Q: The target is deoxyuridine 5'-triphosphate nucleotidohydrolase from Pseudomonadota: MKMKVMRLPHAEGLPLPAYQTDAAAGFDLVAAIAAETSVTILPGARALIPTGYIFEIPKKMEAQVRPRSGLAIKHGVTVLNSPGTIDADYRGEVSVILINHGNEPFVIARGERIAQMIVAPVTRVKLRETKKIAPTKRGKGGFGSTGIGETPSQASTEAGKSVASVSRKTKTKSPAKKR

The starting design is a 66-residue minibinder: GRRRRIVIELEVKDTDEAYRKFRETLKRYPSLRKVKAFVEMLIRENVKNGLVVVITVELPDSRRRQ

Modelled complex:
Amino acid sequence: MKMKVMRLPHAEGLPLPAYQTDAAAGFDLVAAIAAETSVTILPGARALIPTGYIFEIPKKMEAQVRPRSGLAIKHGVTVLNSPGTIDADYRGEVSVILINHGNEPFVIARGERIAQMIVAPVTRVKLRETKKIAPTKRGKGGFGSTGIGETPSQASTEAGKSVASVSRKTKTKSPAKKR
Amino acid sequence: GRRRRIVIELEVKDTDEAYRKFRETLKRYPSLRKVKAFVEMLIRENVKNGLVVVITVELPDSRRRQ
């Protein structure tokens, strides 16, 4: 799959984003700020940092702007709206909303890897209102409602329920594609 | 050449005030014209959203040449 990218003038001389390995889930975004400048994000503050690129995201796809783990662990810096969803029809510059949860000022120079981008399929649904929802074992439980070391006496043992994770394979759909 | 560090703190939520402060800094340090368009872009994108921006500019020393 190919994705078109347009370089803006303030990104002149910066490398195109690239996957670092064949197995990488995303590619790094760099700060496209002027070479003579740096931007400081004070503790507790946030800033919008340009990446200097416009992406033509393919139909039925989204892009997500996600933090880099190195910035998060070393500096407490993350992408405030992560995952920062970019719709396939967005034609503006991609910018990163960085927030500094750390205790020290964070300085951004030109070309610093400030985030990563992941391109992923989007599933759309049509909602249909109903007055009854099919039950599950989890039910209304969230947030770890079924602790560790379950006790069968706690579980509503089940009326009705899903015996089956019997996965019946009634069809094998082999795509006839060459690899 | 030696380097001079100019710090531009845009701690205002009013874009017009931020531009005004930057223009006064430009008059004091004309060499900032090199980054004028970039700084104005940062003002537009960050200050209109109420964000505080600290920008440091590092330029060669502007003392006279012989």
């Amino acid at each position: 799959m190919k994705m078109k990218v347009m370089r803006l003038p303030h990104a002149e001389g910066l490398p195109l984003p690239a996957y670092q390995t064949d197995a990488a889930a995303g590619f790094d975004l760099v700060a496209a700020i002027a070479a003579e400048t740096s931007v400081t994000i004070l503790p507790g503050a946030r800033a919008l940092i340009p990446t200097g690129y416009i992406f033509e995201i393919p139909k039925k796809m989204e892009a997500q702007v996600r933090p880099r783990s190195g910035l998060a662990i070393k500096h407490g810096v993350t992408v405030l709206n992560s995952p920062g969803t970019i719709d396939a029809d967005y034609r503006g510059e991609v910018s990163v909303i960085l927030i500094n949860h750390g205790n020290e000022p964070f300085v951004i120079a030109r070309g610093e890897r400030i985030a990563q981008m992941i391109v992923a399929p989007v599933t759309r649904v049509k909602l249909r209102e109903t007055k009854k929802i099919a039950p599950t074992k989890r039910g209304k439980g969230g947030f770890g409602s079924t602790g560790i070391g379950e006790t069968p006496s706690q579980a509503s043992t089940e009326a009705g329920k899903s015996v089956a994770s019997v996965s019946r394979k009634t069809k094998t759909k082999s795509p006839a594609k060459k690899r | 050449g030696r380097r001079r560090r100019i710090v531009i703190e845009l701690e205002v939520k009013d874009t017009d005030e931020a531009y005004r402060k930057f223009r006064e800094t430009l008059k004091r340090y004309p060499s900032l014209r090199k980054v004028k368009a970039f700084v104005e872009m940062l003002i537009r994108e960050n200050v209109k959203n109420g964000l505080v921006v600290v920008i440091t500019v590092e330029l060669p020393d502007s003392r006279r040449r012989q």

How does it sit on the target?

A: All structures and binding outcomes here are computed, not measured. The binder's second strand pairs with the target, backbone to backbone: V54, T56 and E58 hydrogen-bond to target T40, S38 and E36, respectively. Binder V54 also touches target T40 and L42, and I55 meets target T37.

On the binder's second helix, V35 lies against target E36 and T37, F38 against target I33, A34 and T37, and M41 against target H10 and P50. Binder N46 touches target L48 and hydrogen-bonds to its backbone, while L51, in a binder loop, rests on target R46 and A47.

Q: F38L replaces the helix ring covering target I33, A34 and T37. Is this variant predicted to bind better?

A: No, it is predicted comparable, so F38 stays. Leucine touches target H10 and A34. Binder L42 picks up target I33 and P50, and binder V35 gains target A34, though I55 leaves target T37. Neighbors may compensate for the smaller side chain.

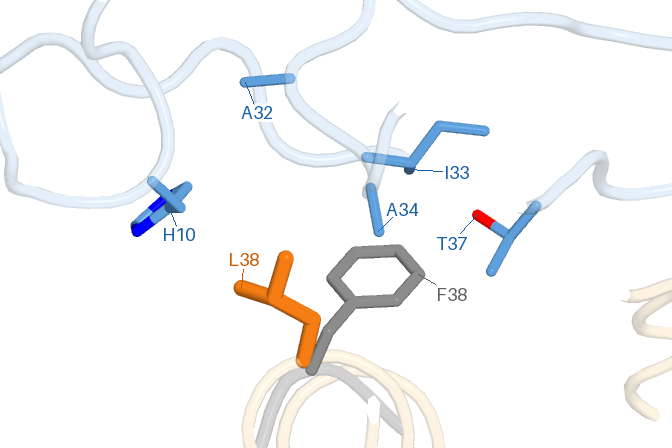
F38L with target H10, A32, I33, A34 and T37, showing the old side chain in gray, the new in orange and the target's residues in blue. These views use one predicted model apiece and draw its polar contacts as dashes; the text follows the consensus of the predictions, so the two can differ.

Q: E58K reverses the charge where the strand bonds to target E36. Good idea or bad idea for binding?

A: Bad idea; predicted binding drops sharply, and E58 stays. The variant cannot be placed reliably on the target. Lysine might be expected to attract the acidic target E36, so that contact does not explain the loss.

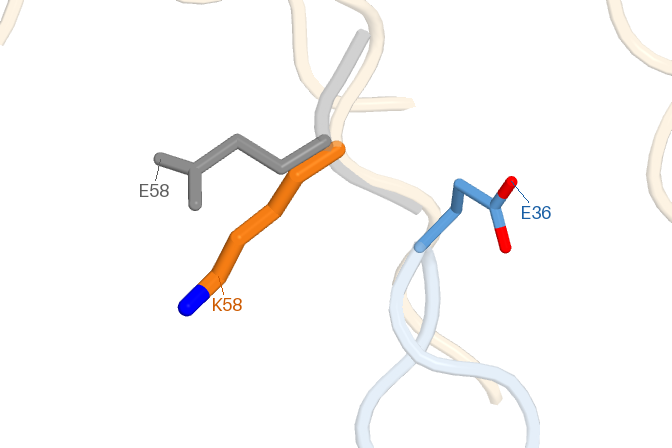
E58K beside target E36.

Q: Binder T56 pairs with the backbone of target S38. Does predicted binding rise after T56S?

A: No, it is predicted to fall steeply, so the baseline stands. No dependable bound arrangement emerges. Serine keeps the hydroxyl but lacks threonine's methyl group. Side chains branched at the beta carbon favor strands, so removing the branch may loosen the pairing.

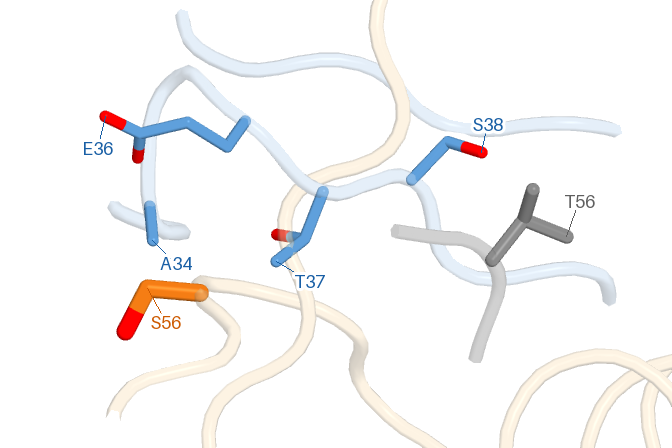
T56S, overlaid on the earlier design's pose, with target A34, E36, T37 and S38.

Q: E58R puts arginine at the position paired with target E36. Is this predicted to be the better binder?

A: No, it is predicted far worse and is dropped. As with lysine, its placement is uncertain. Together, the two suggest that a long, positively charged side chain is unwelcome here.

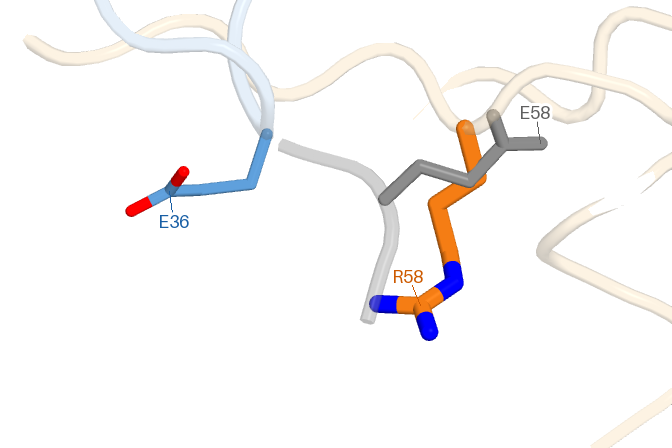
E58R beside target E36.

Q: E45, on the binder's second helix, only grazes target L48. Is E45L a good idea or a bad one?

A: Good idea; predicted affinity rises, and this becomes the baseline. Leucine settles against target L48 and P50. Both are nonpolar, so a hydrocarbon side chain probably suits them better than a carboxylate, which is costly to remove from water.

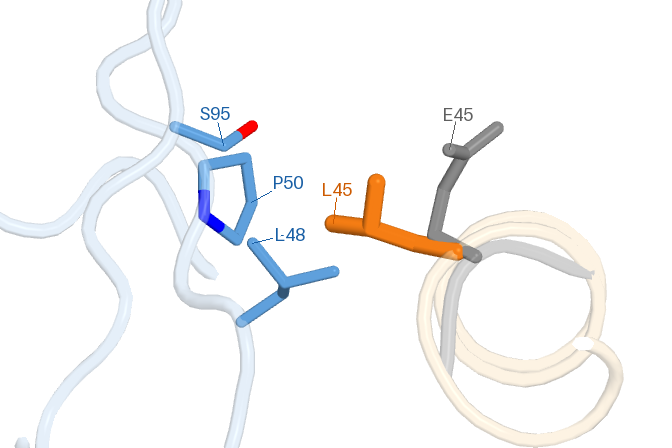
E45L with target L48, P50 and S95.

Q: Binder N46 bonds to the backbone of target L48, and L59, on the second strand, touches target E36. Determine whether binding rises after N46W with L59K.

A: No, predicted binding falls a long way, and neither edit is kept. The bound geometry is unclear. Tryptophan replaces a small hydrogen-bonding amide with a bulky ring, while lysine adds positive charge beside binder position 58. Either could be responsible.

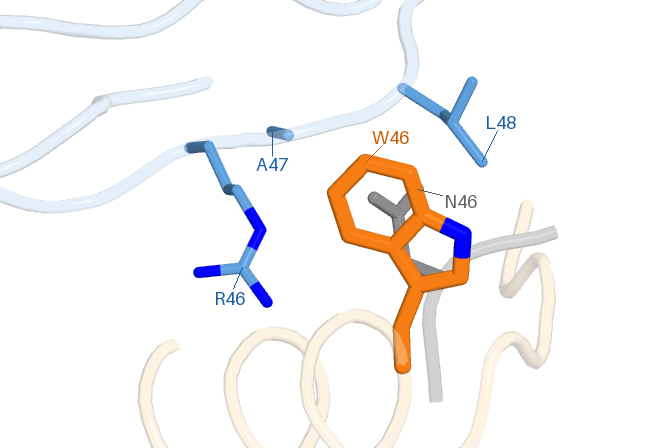
N46W, overlaid on the earlier design's pose, with target R46, A47 and L48.

Q: The helix residue M41 lies against target H10 and P50. Is the M41F variant predicted to bind better?

A: No, it is predicted comparable, and M41 stays. Phenylalanine reaches the same partners, suggesting that either hydrophobic side chain serves. Binder F38 gains target H10, while binder F38, I55 and V57 lose touch with target T37.

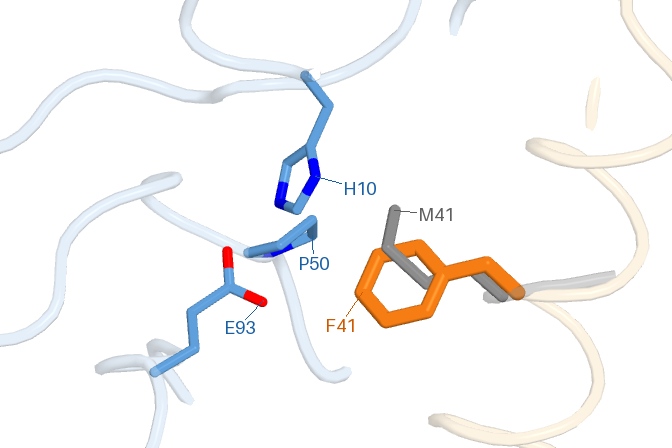
M41F with target H10, P50 and E93.

Q: V52, in the binder's loop, just brushes target R46. Good idea or bad idea to try V52P?

A: Good idea; modelled affinity rises, and P52 joins the baseline. Proline makes no lasting target contact, and binder V54 loses target L42, so contacts do not explain the gain. Proline restricts the backbone and may hold the loop in a shape suited to binding.

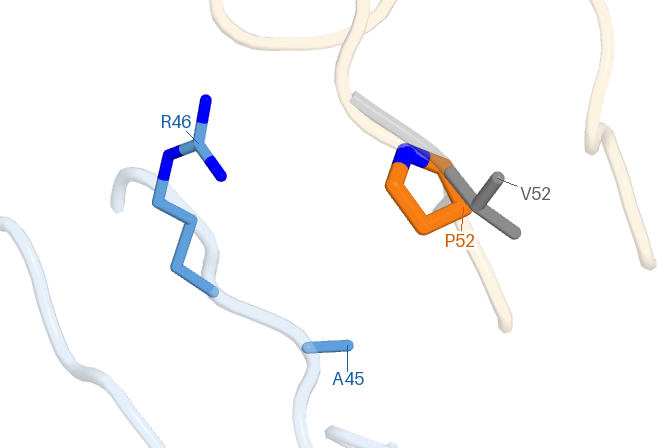
V52P near target A45 and R46.

Q: E9, on the binder's first strand, has no consistent target contact, while I55, on the second, touches target T37. Does binding rise after E9Y with I55E?

A: No, computed binding falls heavily, so both are discarded. There is no trustworthy pose to inspect. Exchanging a branched hydrophobic residue for a charged one could disrupt the pairing strand, but E9Y cannot be ruled out as a cause.

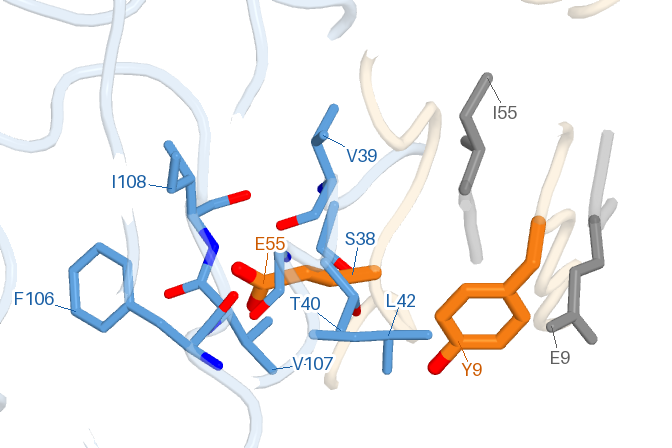
I55E and E9Y, overlaid on the earlier design's pose, with target S38 through L42 and F106 through I108.

Q: Binder L42, on the second helix, skims target V39, L48 and P50, and binder V54 pairs with and touches target T40. Is the variant with L42M and V54I predicted to bind better?

A: Yes, it is predicted better, and both edits enter the baseline. Methionine fits against target V39 and P50. Isoleucine keeps the contacts with target T40 and regains target L42. A flexible chain and a slightly larger branched one may fill gaps at these nonpolar spots, though their contributions cannot be separated.

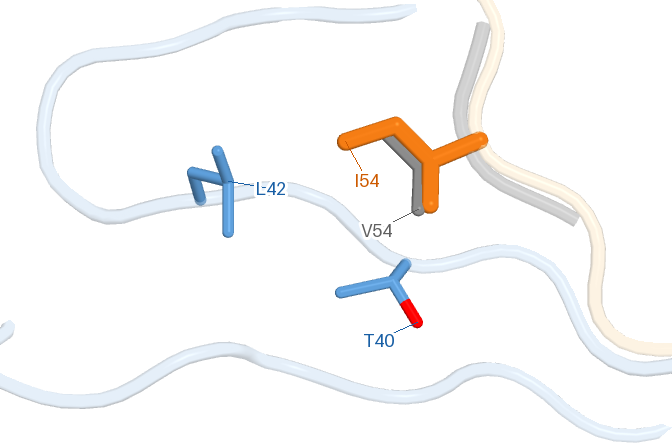
V54I with target T40 and L42.

Q: The helix's L45 now touches target P50, and the loop's L51 touches target R46. L45R with L51F: good idea or bad?

A: Bad idea; predicted binding drops, and both leucines stay. Arginine touches target L48, forms a salt bridge with target E93 and hydrogen-bonds to target S95, while phenylalanine still meets target R46. However, binder positions 42 and 45 both lose target P50. The polar gains may not repay that lost packing, although L51F could also contribute.

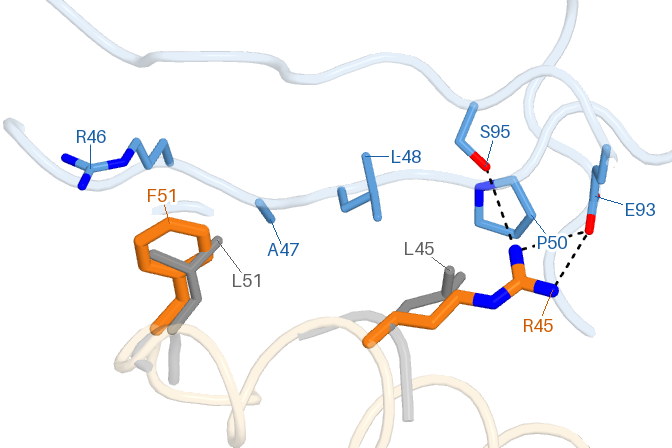
L45R and L51F with target R46, A47, L48, P50, E93 and S95.

Q: Binder E58 still pairs with target E36. Determine whether binding rises after E58T.

A: No, predicted binding stays flat, so E58 remains. Threonine preserves the backbone hydrogen bond. Negative charge therefore seems unnecessary here, and the trouble with lysine and arginine more likely comes from what they add.

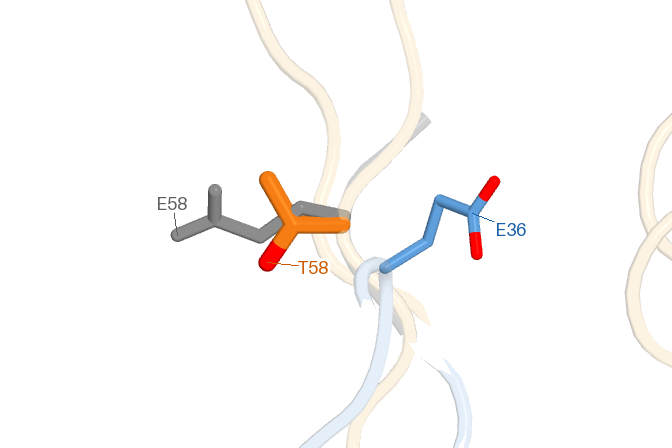
E58T beside target E36.

Q: I6, on the binder's first strand, makes no regular contact with the target. Is I6V predicted to bind better?

A: No, it is predicted comparable, and the baseline is unchanged. Valine also stays clear of the target, and trimming one carbon while keeping the branch probably disturbs the strand little.

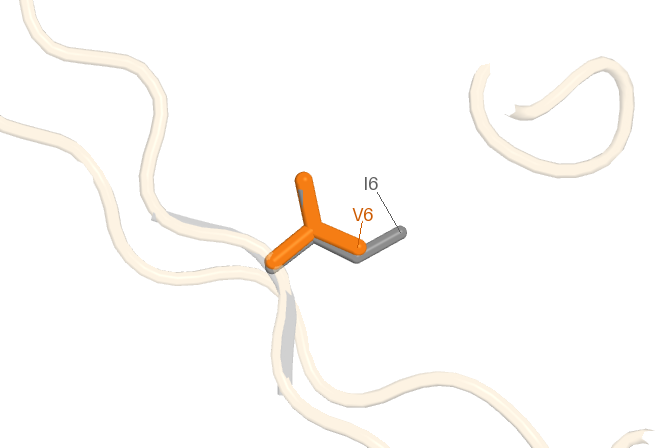
I6V, with no target residue close enough to draw.

Q: Binder M41 meets target H10 and P50, and binder E58 bonds to target E36. Is combining M41F and E58T a good idea or a bad one?

A: Neither, really. Predicted binding holds steady, and the pair is not adopted. Phenylalanine keeps target P50 but not H10, threonine keeps the backbone bond, and binder L51 gains target A47. The edits appear as tolerable together as apart, perhaps because both retain the main interaction at their positions.

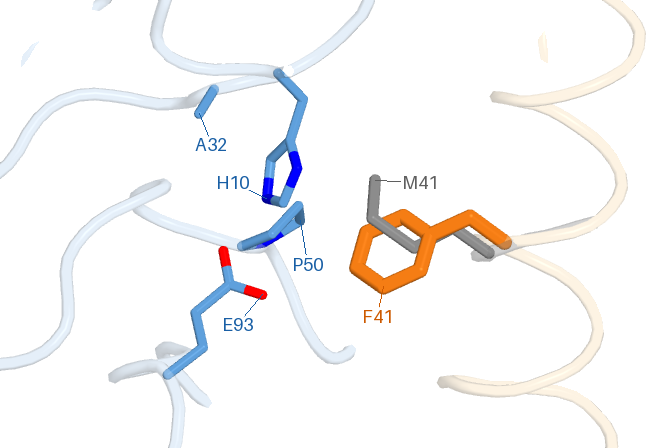
M41F with target H10, A32, P50 and E93.

Q: Binder L45 rests on target P50, and binder T56 pairs with target S38. Does binding rise after L45Y with T56H?

A: No, predicted binding falls sharply, and the baseline stands. Tyrosine touches target L48 and P50 and hydrogen-bonds to target E93. Histidine keeps the backbone pairing and adds a hydrogen bond to target T40. Yet binder M42 loses target V39 and P50, and binder V57 loses target T37. The rings may displace neighboring packing, or position 56 may miss its branch, as suggested for serine. Neither edit is tested alone.

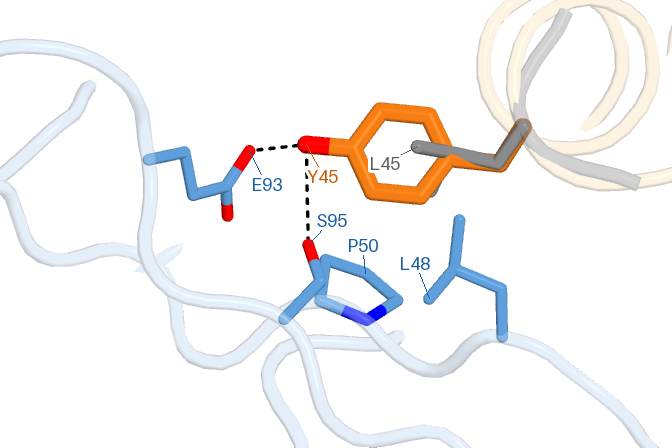
L45Y with target L48, P50, E93 and S95.

Q: Binder L10, on the first strand, has no persistent target contact. Is the L10I variant predicted to be the better binder?

A: No, it is predicted comparable, so L10 stays. Isoleucine does not engage the target either, and its similar size and chemistry probably leave the fold much the same.

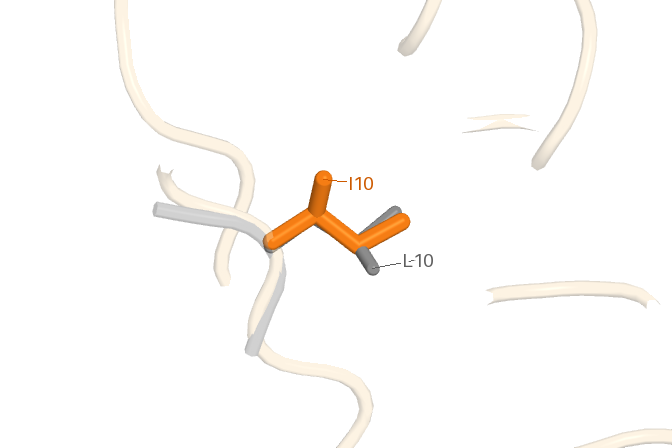
L10I, with no target residue near enough to show.

Q: Which design comes out best overall?

A: The one carrying L42M, E45L, V52P and V54I, which has a confidently modelled interface and is predicted to bind far better than the start: GRRRRIVIELEVKDTDEAYRKFRETLKRYPSLRKVKAFVEMMIRLNVKNGLPVIITVELPDSRRRQ

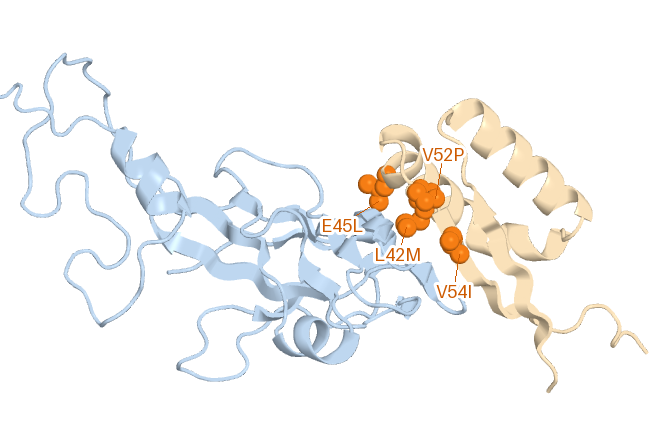
The whole final complex, with the target pale blue, the binder pale orange and the side chains changed by L42M, E45L, V52P and V54I as orange spheres.

Q: What does this target want from a binder?

A: The predictions favor a strand whose positions 54, 56 and 58 pair with the backbone of target T40, S38 and E36. Beta-branched side chains appear to suit it: isoleucine at 54, threonine at 56, and I55 and V57 against target T37. Position 58 accepts glutamate or threonine. In the preceding loop, L51 meets target R46, and proline is favored at 52, possibly for its rigidity.

They also favor a hydrophobic helix face: V35 on target T37, phenylalanine or leucine at 38 by target A34, and methionine or phenylalanine at 41, methionine at 42 and leucine at 45 around target P50. The support for binder M42 and I54 applies to them as a pair. Binder N46 supplies a hydrogen bond to the backbone of target L48.

The predictions argue against lysine or arginine at 58 and serine at 56. With less certainty about the individual edits, they also disfavor N46W with L59K, E9Y with I55E, L45R with L51F, and L45Y with T56H. Those last two pairs suggest avoiding new polar bonds that come at the expense of nonpolar packing around target P50.